The target is a SUKH-3 immunity protein from Thermomonospora echinospora, and the sequence shown may be one domain of it. Its binding site is mostly helical, with an exposed nonpolar patch bordered by charged side chains.

Target sequence: MCSTRPKAVPLMPGRSPQDRERRVSLHGVDPCEEYLCELRSPLRTLGCPAELVRPEPGALVLRVSYPDRPLDSEDVVCAWTEGEWWFTWIGGHIIGPAEDLGGVAIAIYRTLRDGQVPS

The starting design, a 90-residue minibinder, faces this site with two helices and their connecting loop: VSIELDLGGGAPPFSESPSPRVRVVREAGGRVRIRFRFPGLSRRQERELVRALRALMEAIADFPEEDYPPLARFVADQAIWLARKLARRQ

Predicted starting complex, target first:
Amino acid sequence: MCSTRPKAVPLMPGRSPQDRERRVSLHGVDPCEEYLCELRSPLRTLGCPAELVRPEPGALVLRVSYPDRPLDSEDVVCAWTEGEWWFTWIGGHIIGPAEDLGGVAIAIYRTLRDGQVPS
Amino acid sequence: VSIELDLGGGAPPFSESPSPRVRVVREAGGRVRIRFRFPGLSRRQERELVRALRALMEAIADFPEEDYPPLARFVADQAIWLARKLARRQ
């Protein structure tokens, strides 16, 4: 609620007037921000601390630390595609649907453990 | 309700109950059992919870013991999160 206007841009840029249809306007809460926020807890339990970061205006990311290298991190974003929210790496490679929070957390952990984040 | 998977050997057994509603046991043969009780779910919702947790258990099947956080806490927290999500749908 206290978070302001939407911080993430959906994957569909050509729908500027329609971009608001996916945003929760009643409380000003961006669903993308909510999904990224929810992902922090399972990642922390798996040993990958994560924080919400806005490195540029309009670009909200979840910065996830490597499990054995806390100074190293990779960015995860939340994007709207095919009628639902998905988590992806910063380059757009799909991780999994936001509705599968645990599966996404495991996929992120494995990718970081194995050093295989797509660039 | 109880879910059981045979994940193979290699990891030592453990037993965790981070919540009174959820217990996770890994046995010496690699079998993992999750026992949970969420009385607010319908039978359909419980079946969906079982299906989701089984998939999660399969996803953690190859975690080596020495390099990973307490998997039982992760599984239990996911069971609680999923149960709450399912209950909100009705």

Every structure and binding effect described here is a computational prediction, not a measurement. Each variant edits the binder and is compared with the baseline, the best design so far.

## Variant 1: positions 69 and 77

What does Pro69→Arg + Asp77→Glu do in the second helix?

The pair is expected to help and becomes the baseline. Asp77 only grazes the target's Thr45, whereas glutamate, one carbon longer, hydrogen-bonds to it. Position 69 has no steady target contact either way, and binder Phe63 loses its packing on target Ile106. The added reach may explain the gain, but neither edit is tested alone.

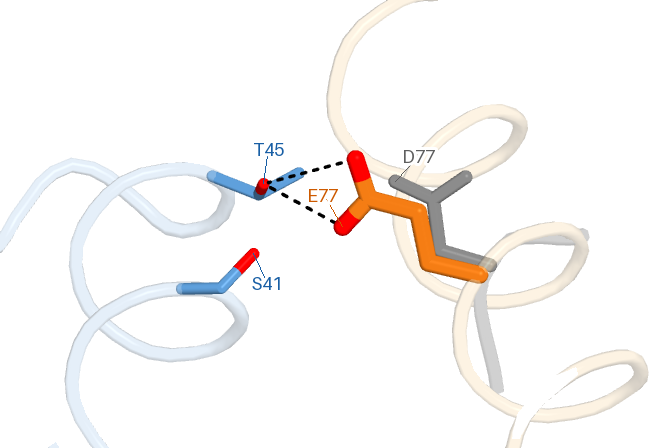
Asp77→Glu near Ser41 and Thr45, with the old side chain gray, the new one orange and target residues blue. In every panel, a dashed line is a polar contact in that particular model; the text follows the consensus of the predictions, so the two can differ.

## Variant 2: positions 59, 63 and 74

How does Ala59→Val + Phe63→Tyr + Phe74→Trp fare?

It ranks far lower, and no reliable bound arrangement emerges. In the baseline, Ala59 lies against the target's Ile106, Phe63 against Tyr109, and Phe74 against Pro42, Leu46, Gly102 and Ile106. Enlarging all three may overcrowd the interface, though no single edit can be blamed.

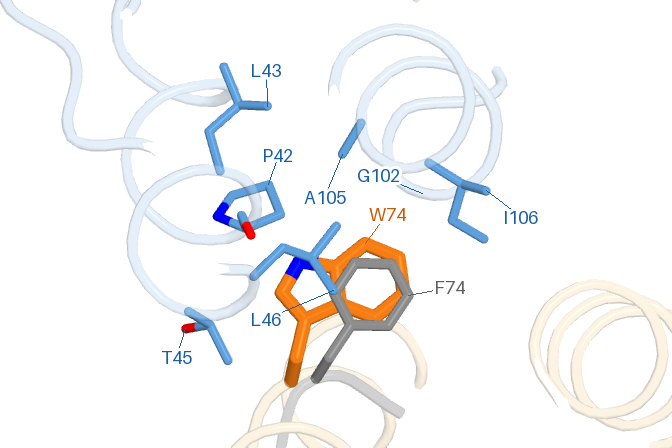
Phe74→Trp amid target Pro42, Leu46 and Ile106, with the variant laid onto the earlier pose.

## Variant 3: positions 56 and 71

What follows from Leu56→Tyr + Leu71→Ile?

Predicted binding is about the same, so the baseline stays. In the first helix, Tyr56 keeps leucine's contacts with the target's Gly102 and Ile106, adds Gly103 and hydrogen-bonds to Asp100. Position 71 loses its light touch on target Leu46. The edits may offset each other, or both may matter little.

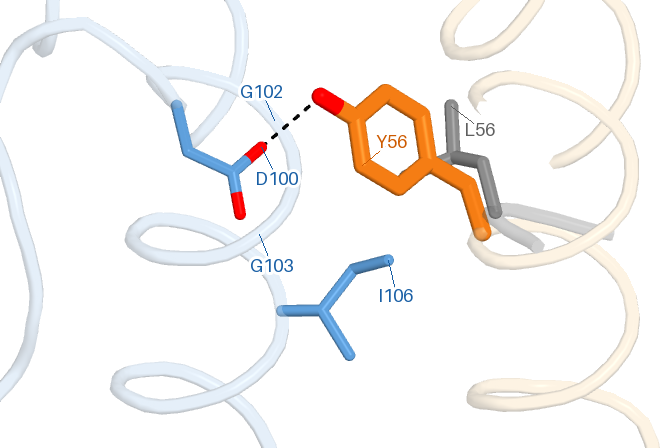
Leu56→Tyr beside target Asp100, Gly102, Gly103 and Ile106.

## Variant 4: positions 63 and 77

What is the effect of Phe63→Asp + Glu77→Asp?

The pair is computed to be unfavorable. In the loop, Asp63 trades packing on the target's Tyr109 for salt bridges with Arg110 and Arg113, while binder Asp62 loses its own bridge to Arg110. The shorter Asp77 gives up the hydrogen bond to target Thr45. The new charge pairs apparently do not repay these losses.

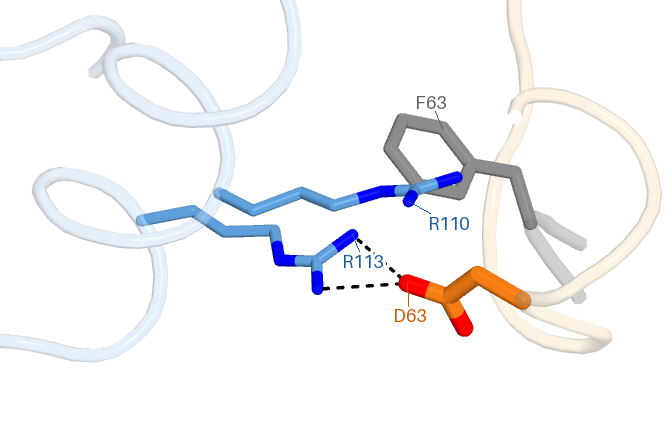
Phe63→Asp near target Arg110 and Arg113, with the old binder laid onto the new pose.

## Variant 5: position 59

What does Ala59→Ile do on its own?

It is predicted to weaken binding greatly. The binder keeps its backbone hydrogen bond from this first-helix position to the target's Arg110, but the packing on Ile106 disappears. A bulky, branched side chain probably cannot fit where alanine's methyl group sits.

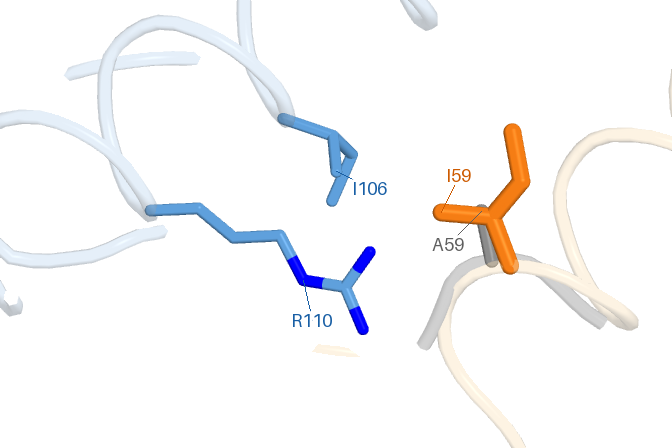
Ala59→Ile beside target Ile106 and Arg110.

## Variant 6: positions 77 and 78

Where does Glu77→Asn + Gln78→Phe rank?

It ranks far lower, with no dependable model of the complex. In the baseline, Glu77 hydrogen-bonds to the target's Thr45, and Gln78 rests on Gly102 and hydrogen-bonds to its backbone. Asparagine has less reach and phenylalanine's ring cannot make such a bond, so either edit could be responsible.

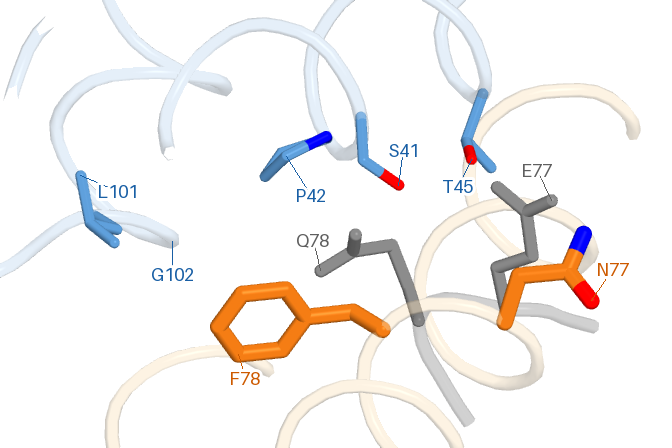
Glu77→Asn + Gln78→Phe near target Pro42, Thr45, Leu101 and Gly102.

## Variant 7: position 62

How does the binder respond to Asp62→Asn?

This edit is expected to hurt badly. Asp62, at the end of the first helix, forms a salt bridge with the target's Arg110. Asparagine is similar in size but neutral, and holds no steady target contact. Binder Phe63 regains Ile106 on the target, yet the likely cost is losing the grip on Arg110 with nothing there to replace it.

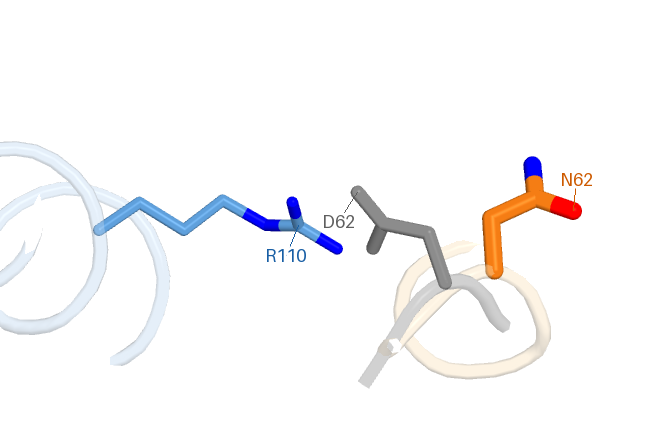
Asp62→Asn next to target Arg110.

## Variant 8: position 89

What comes of Arg89→Lys, near the binder's C-terminus?

The ranking is essentially unchanged, and Arg89 stays. Arginine only brushes the target's Glu99, and lysine makes no lasting contact. With the positive charge preserved, there seems to be little at stake.

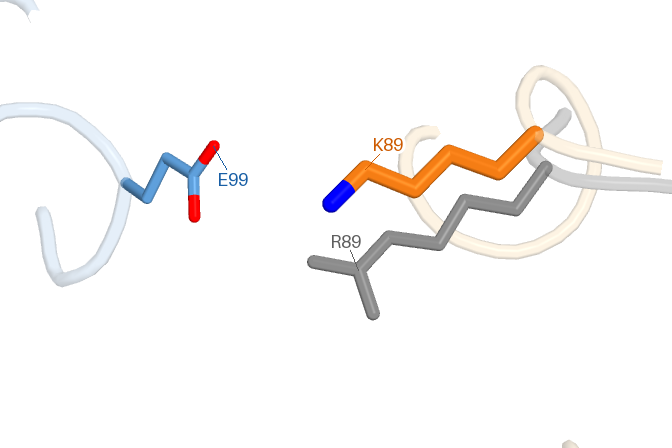
Arg89→Lys near target Glu99.

## Variant 9: positions 62 and 63

What happens with Asp62→Gln + Phe63→Tyr?

The combination is computed to be strongly unfavorable. Gln62 scarcely reaches the target's Arg110, so the salt bridge is gone, and the ring at 63 moves from Tyr109 to Arg110. Binder Ala59 loses target Ile106, while binder Glu65 gains a bridge to Arg113. The result resembles Asp62→Asn, although the tyrosine may contribute.

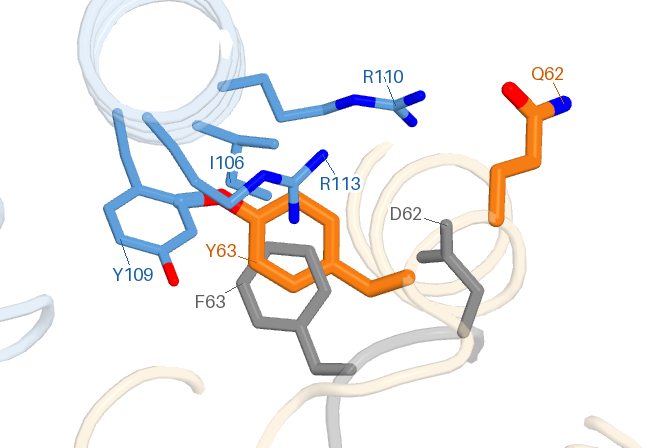
Asp62→Gln + Phe63→Tyr near target Ile106, Tyr109, Arg110 and Arg113.

## Variant 10: positions 62, 74 and 85

How does Asp62→Tyr + Phe74→Ile + Lys85→Asn compare?

It ranks far lower and yields no trustworthy pose. The edits remove the charges that pair Asp62 with the target's Arg110 and Lys85 with its Glu99. They also put a shorter, branched side chain where Phe74 covers the nonpolar patch. Their separate effects cannot be told apart.

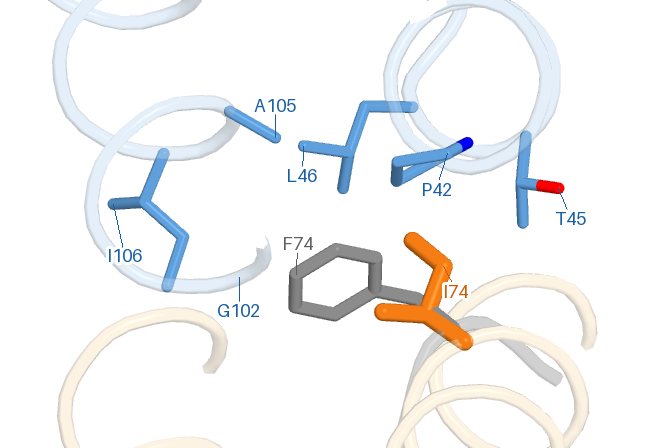
Phe74→Ile amid target Pro42, Leu46 and Ile106, with the variant laid onto the earlier pose.

## Variant 11: position 74

What does Phe74→Met do in the second helix?

It is predicted to strengthen binding and is carried forward. Methionine keeps the contacts with the target's Pro42, Leu46, Gly102 and Ile106 and adds Thr45. Nearby, binder Phe63 recovers target Ile106, and binder Asp67 packs against and hydrogen-bonds to Tyr109. A flexible, unbranched chain may follow this surface better than a rigid ring, letting its neighbors settle.

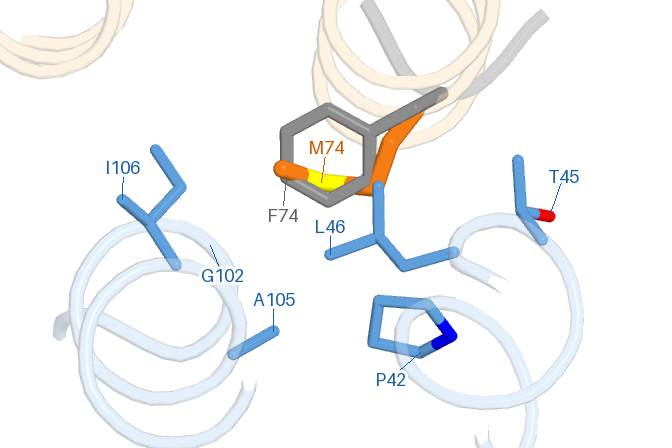
Phe74→Met amid target Pro42, Thr45, Leu46, Gly102 and Ile106.

## Variant 12: positions 12, 56 and 80

What is the outcome of Pro12→Gln + Leu56→Tyr + Ile80→Val?

The variant ranks higher, and all three edits join the baseline. Leu56 contacts only the target's Gly102, while tyrosine also covers Asp100, Gly103 and Ile106 and hydrogen-bonds to Asp100. Binder Arg89 gains a salt bridge to target Glu99, though Ala59 loses its backbone bond to Arg110 and Met74 its contact with Gly102. Positions 12 and 80 make no steady target contact. Tyrosine is a plausible contributor, but it brings no net gain in variant 3 and is not isolated here.

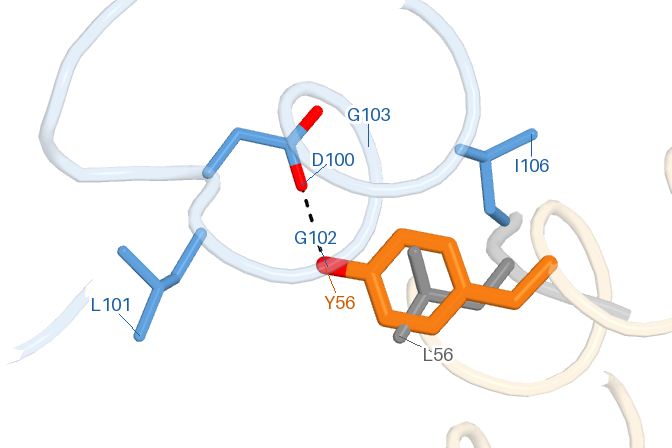
Leu56→Tyr beside target Asp100, Gly102, Gly103 and Ile106.

## Variant 13: positions 63 and 74

How does Phe63→Ala + Met74→Leu turn out?

It is expected to hurt severely. Phe63 spans the target's Ile106, Tyr109 and Arg110, whereas alanine just grazes Arg110. Leu74 touches the same target residues as methionine. That points toward the missing ring, though leucine could fit less well despite similar contacts.

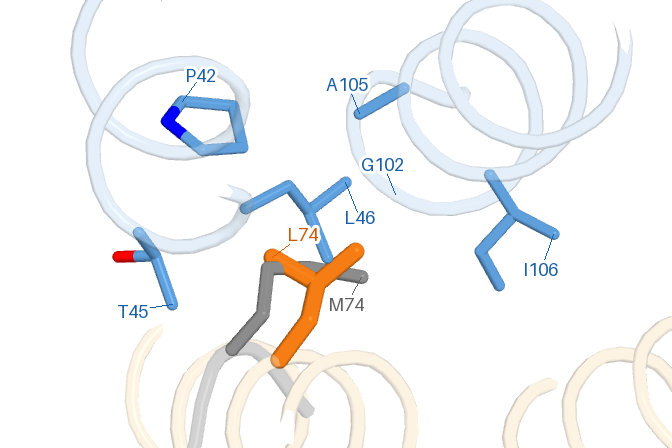
Met74→Leu amid target Pro42, Thr45, Leu46 and Ile106.

## Variant 14: position 62

What does Asp62→Trp do?

It is computed to be roughly neutral, and Asp62 is retained. The salt bridge to the target's Arg110 gives way to packing on that same residue. A broad aromatic ring can lie against arginine, which may replace the charge pair in a way the neutral amides do not, although those were tried on an earlier baseline.

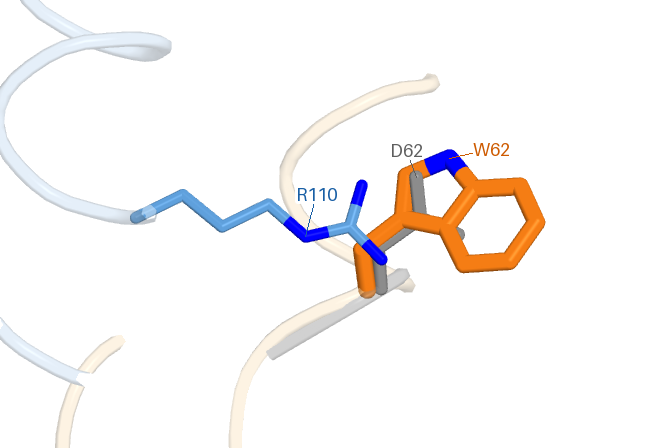
Asp62→Trp next to target Arg110.

## Variant 15: position 56

Where does Tyr56→Gln leave the design?

It ranks about level, so Tyr56 remains. Glutamine still hydrogen-bonds to the target's Asp100 and touches Gly102 and Ile106, though it covers less surface. Elsewhere, binder Lys85 gains a hydrogen bond to target Tyr35, and binder Glu66 loses its bridge to Arg113. An aromatic ring at 56 appears dispensable.

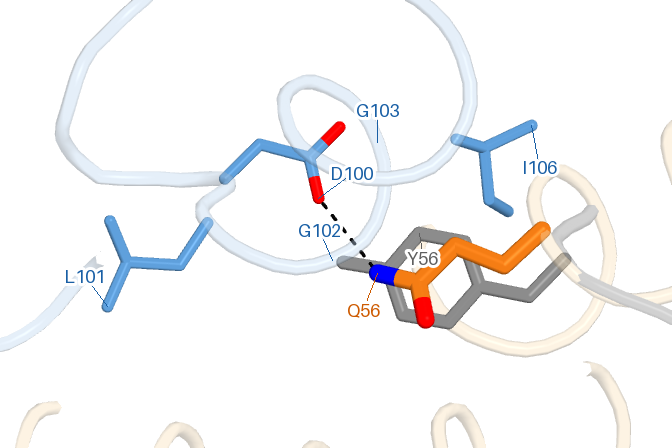
Tyr56→Gln beside target Asp100, Gly102 and Ile106.

## Variant 16: positions 67, 70 and 71

What results from Asp67→Leu + Pro70→Val + Leu71→Lys, early in the second helix?

The set is predicted to weaken binding sharply. Leu67 loses aspartate's hydrogen bond to the target's Tyr109 and salt bridge to Arg113, and Lys71 gives up leucine's packing on Leu46. Val70 settles on target Thr45, but binder Tyr56 loses its bond to Asp100. Putting a nonpolar residue at a polar contact and a charge at a nonpolar one probably disturbs the wider fit.

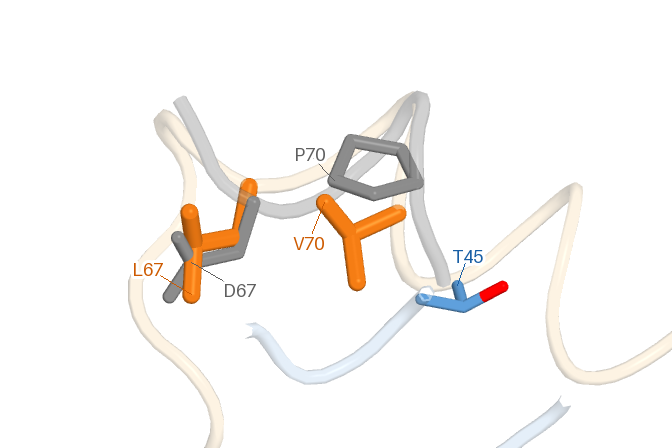
Asp67→Leu + Pro70→Val near target Thr45, with the old binder laid onto the new pose.

## Variant 17: positions 12, 52 and 79

What does Gln12→Met + Ala52→Arg + Ala79→Gly do?

The variant ranks lower. Unlike alanine, Arg52 reaches the target, forming a salt bridge with Asp100 and a hydrogen bond to Glu99's backbone. Binder Trp81, however, loses its hydrogen bond to target Glu38. Positions 12 and 79 have no steady target contact. Glycine may loosen the second helix, but the contacts do not clearly explain the drop.

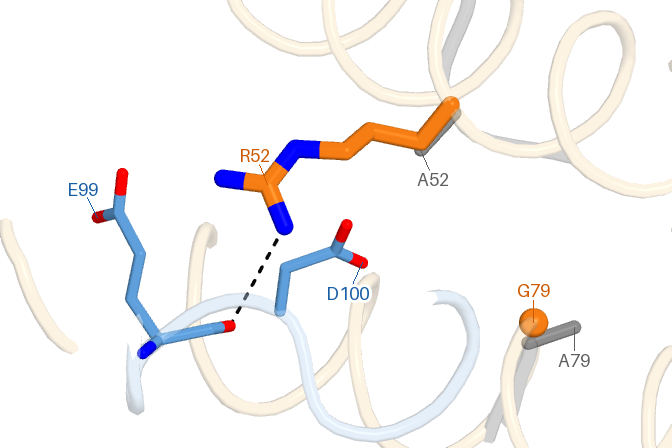
Ala52→Arg + Ala79→Gly, shown with target Glu99 and Asp100.

## The final design

The best design is variant 12, which ranks far higher than the start and has a confidently predicted interface. It carries Pro12→Gln + Leu56→Tyr + Pro69→Arg + Phe74→Met + Asp77→Glu + Ile80→Val.

Final sequence: VSIELDLGGGAQPFSESPSPRVRVVREAGGRVRIRFRFPGLSRRQERELVRALRAYMEAIADFPEEDYRPLARMVAEQAVWLARKLARRQ

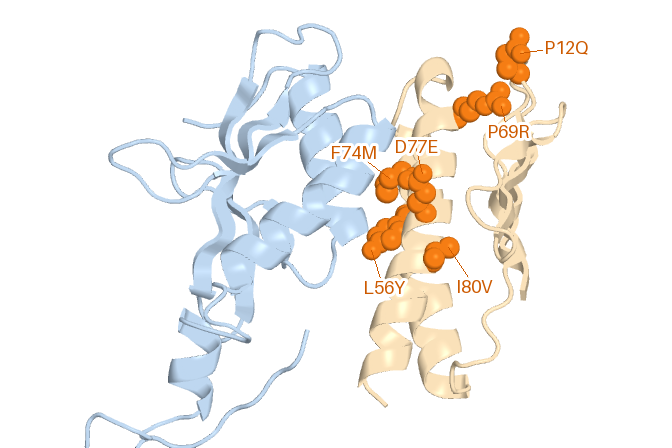
The final complex, with the target pale blue, the binder pale orange and side chains that differ from the start as orange spheres.

At the center of the site, the predictions favor close nonpolar packing: flexible methionine at binder position 74 over the target's Pro42, Thr45, Leu46 and Ile106, small alanine at 59 against Ile106, and phenylalanine at 63 across Ile106, Tyr109 and Arg110. Binder Leu71 adds cover for target Leu46.

Around that center, they favor side chains that reach the target's polar groups. Its Arg110 accepts aspartate or tryptophan at binder position 62, and its Asp100 accepts tyrosine or glutamine at 56. The best design also pairs binder Asp67 with Tyr109 and Arg113, Glu77 with Thr45, Gln78 with Gly102's backbone, Trp81 with Glu38 and Arg89 with Glu99, though these pairings are not isolated in that design.

The clearest things to avoid are branched bulk at 59 and asparagine at 62. Combined edits also argue against removing the ring at 63, or reversing the polarity of 67 and 71. New salt bridges alone do not ensure better predicted binding, especially when existing contacts are lost in exchange.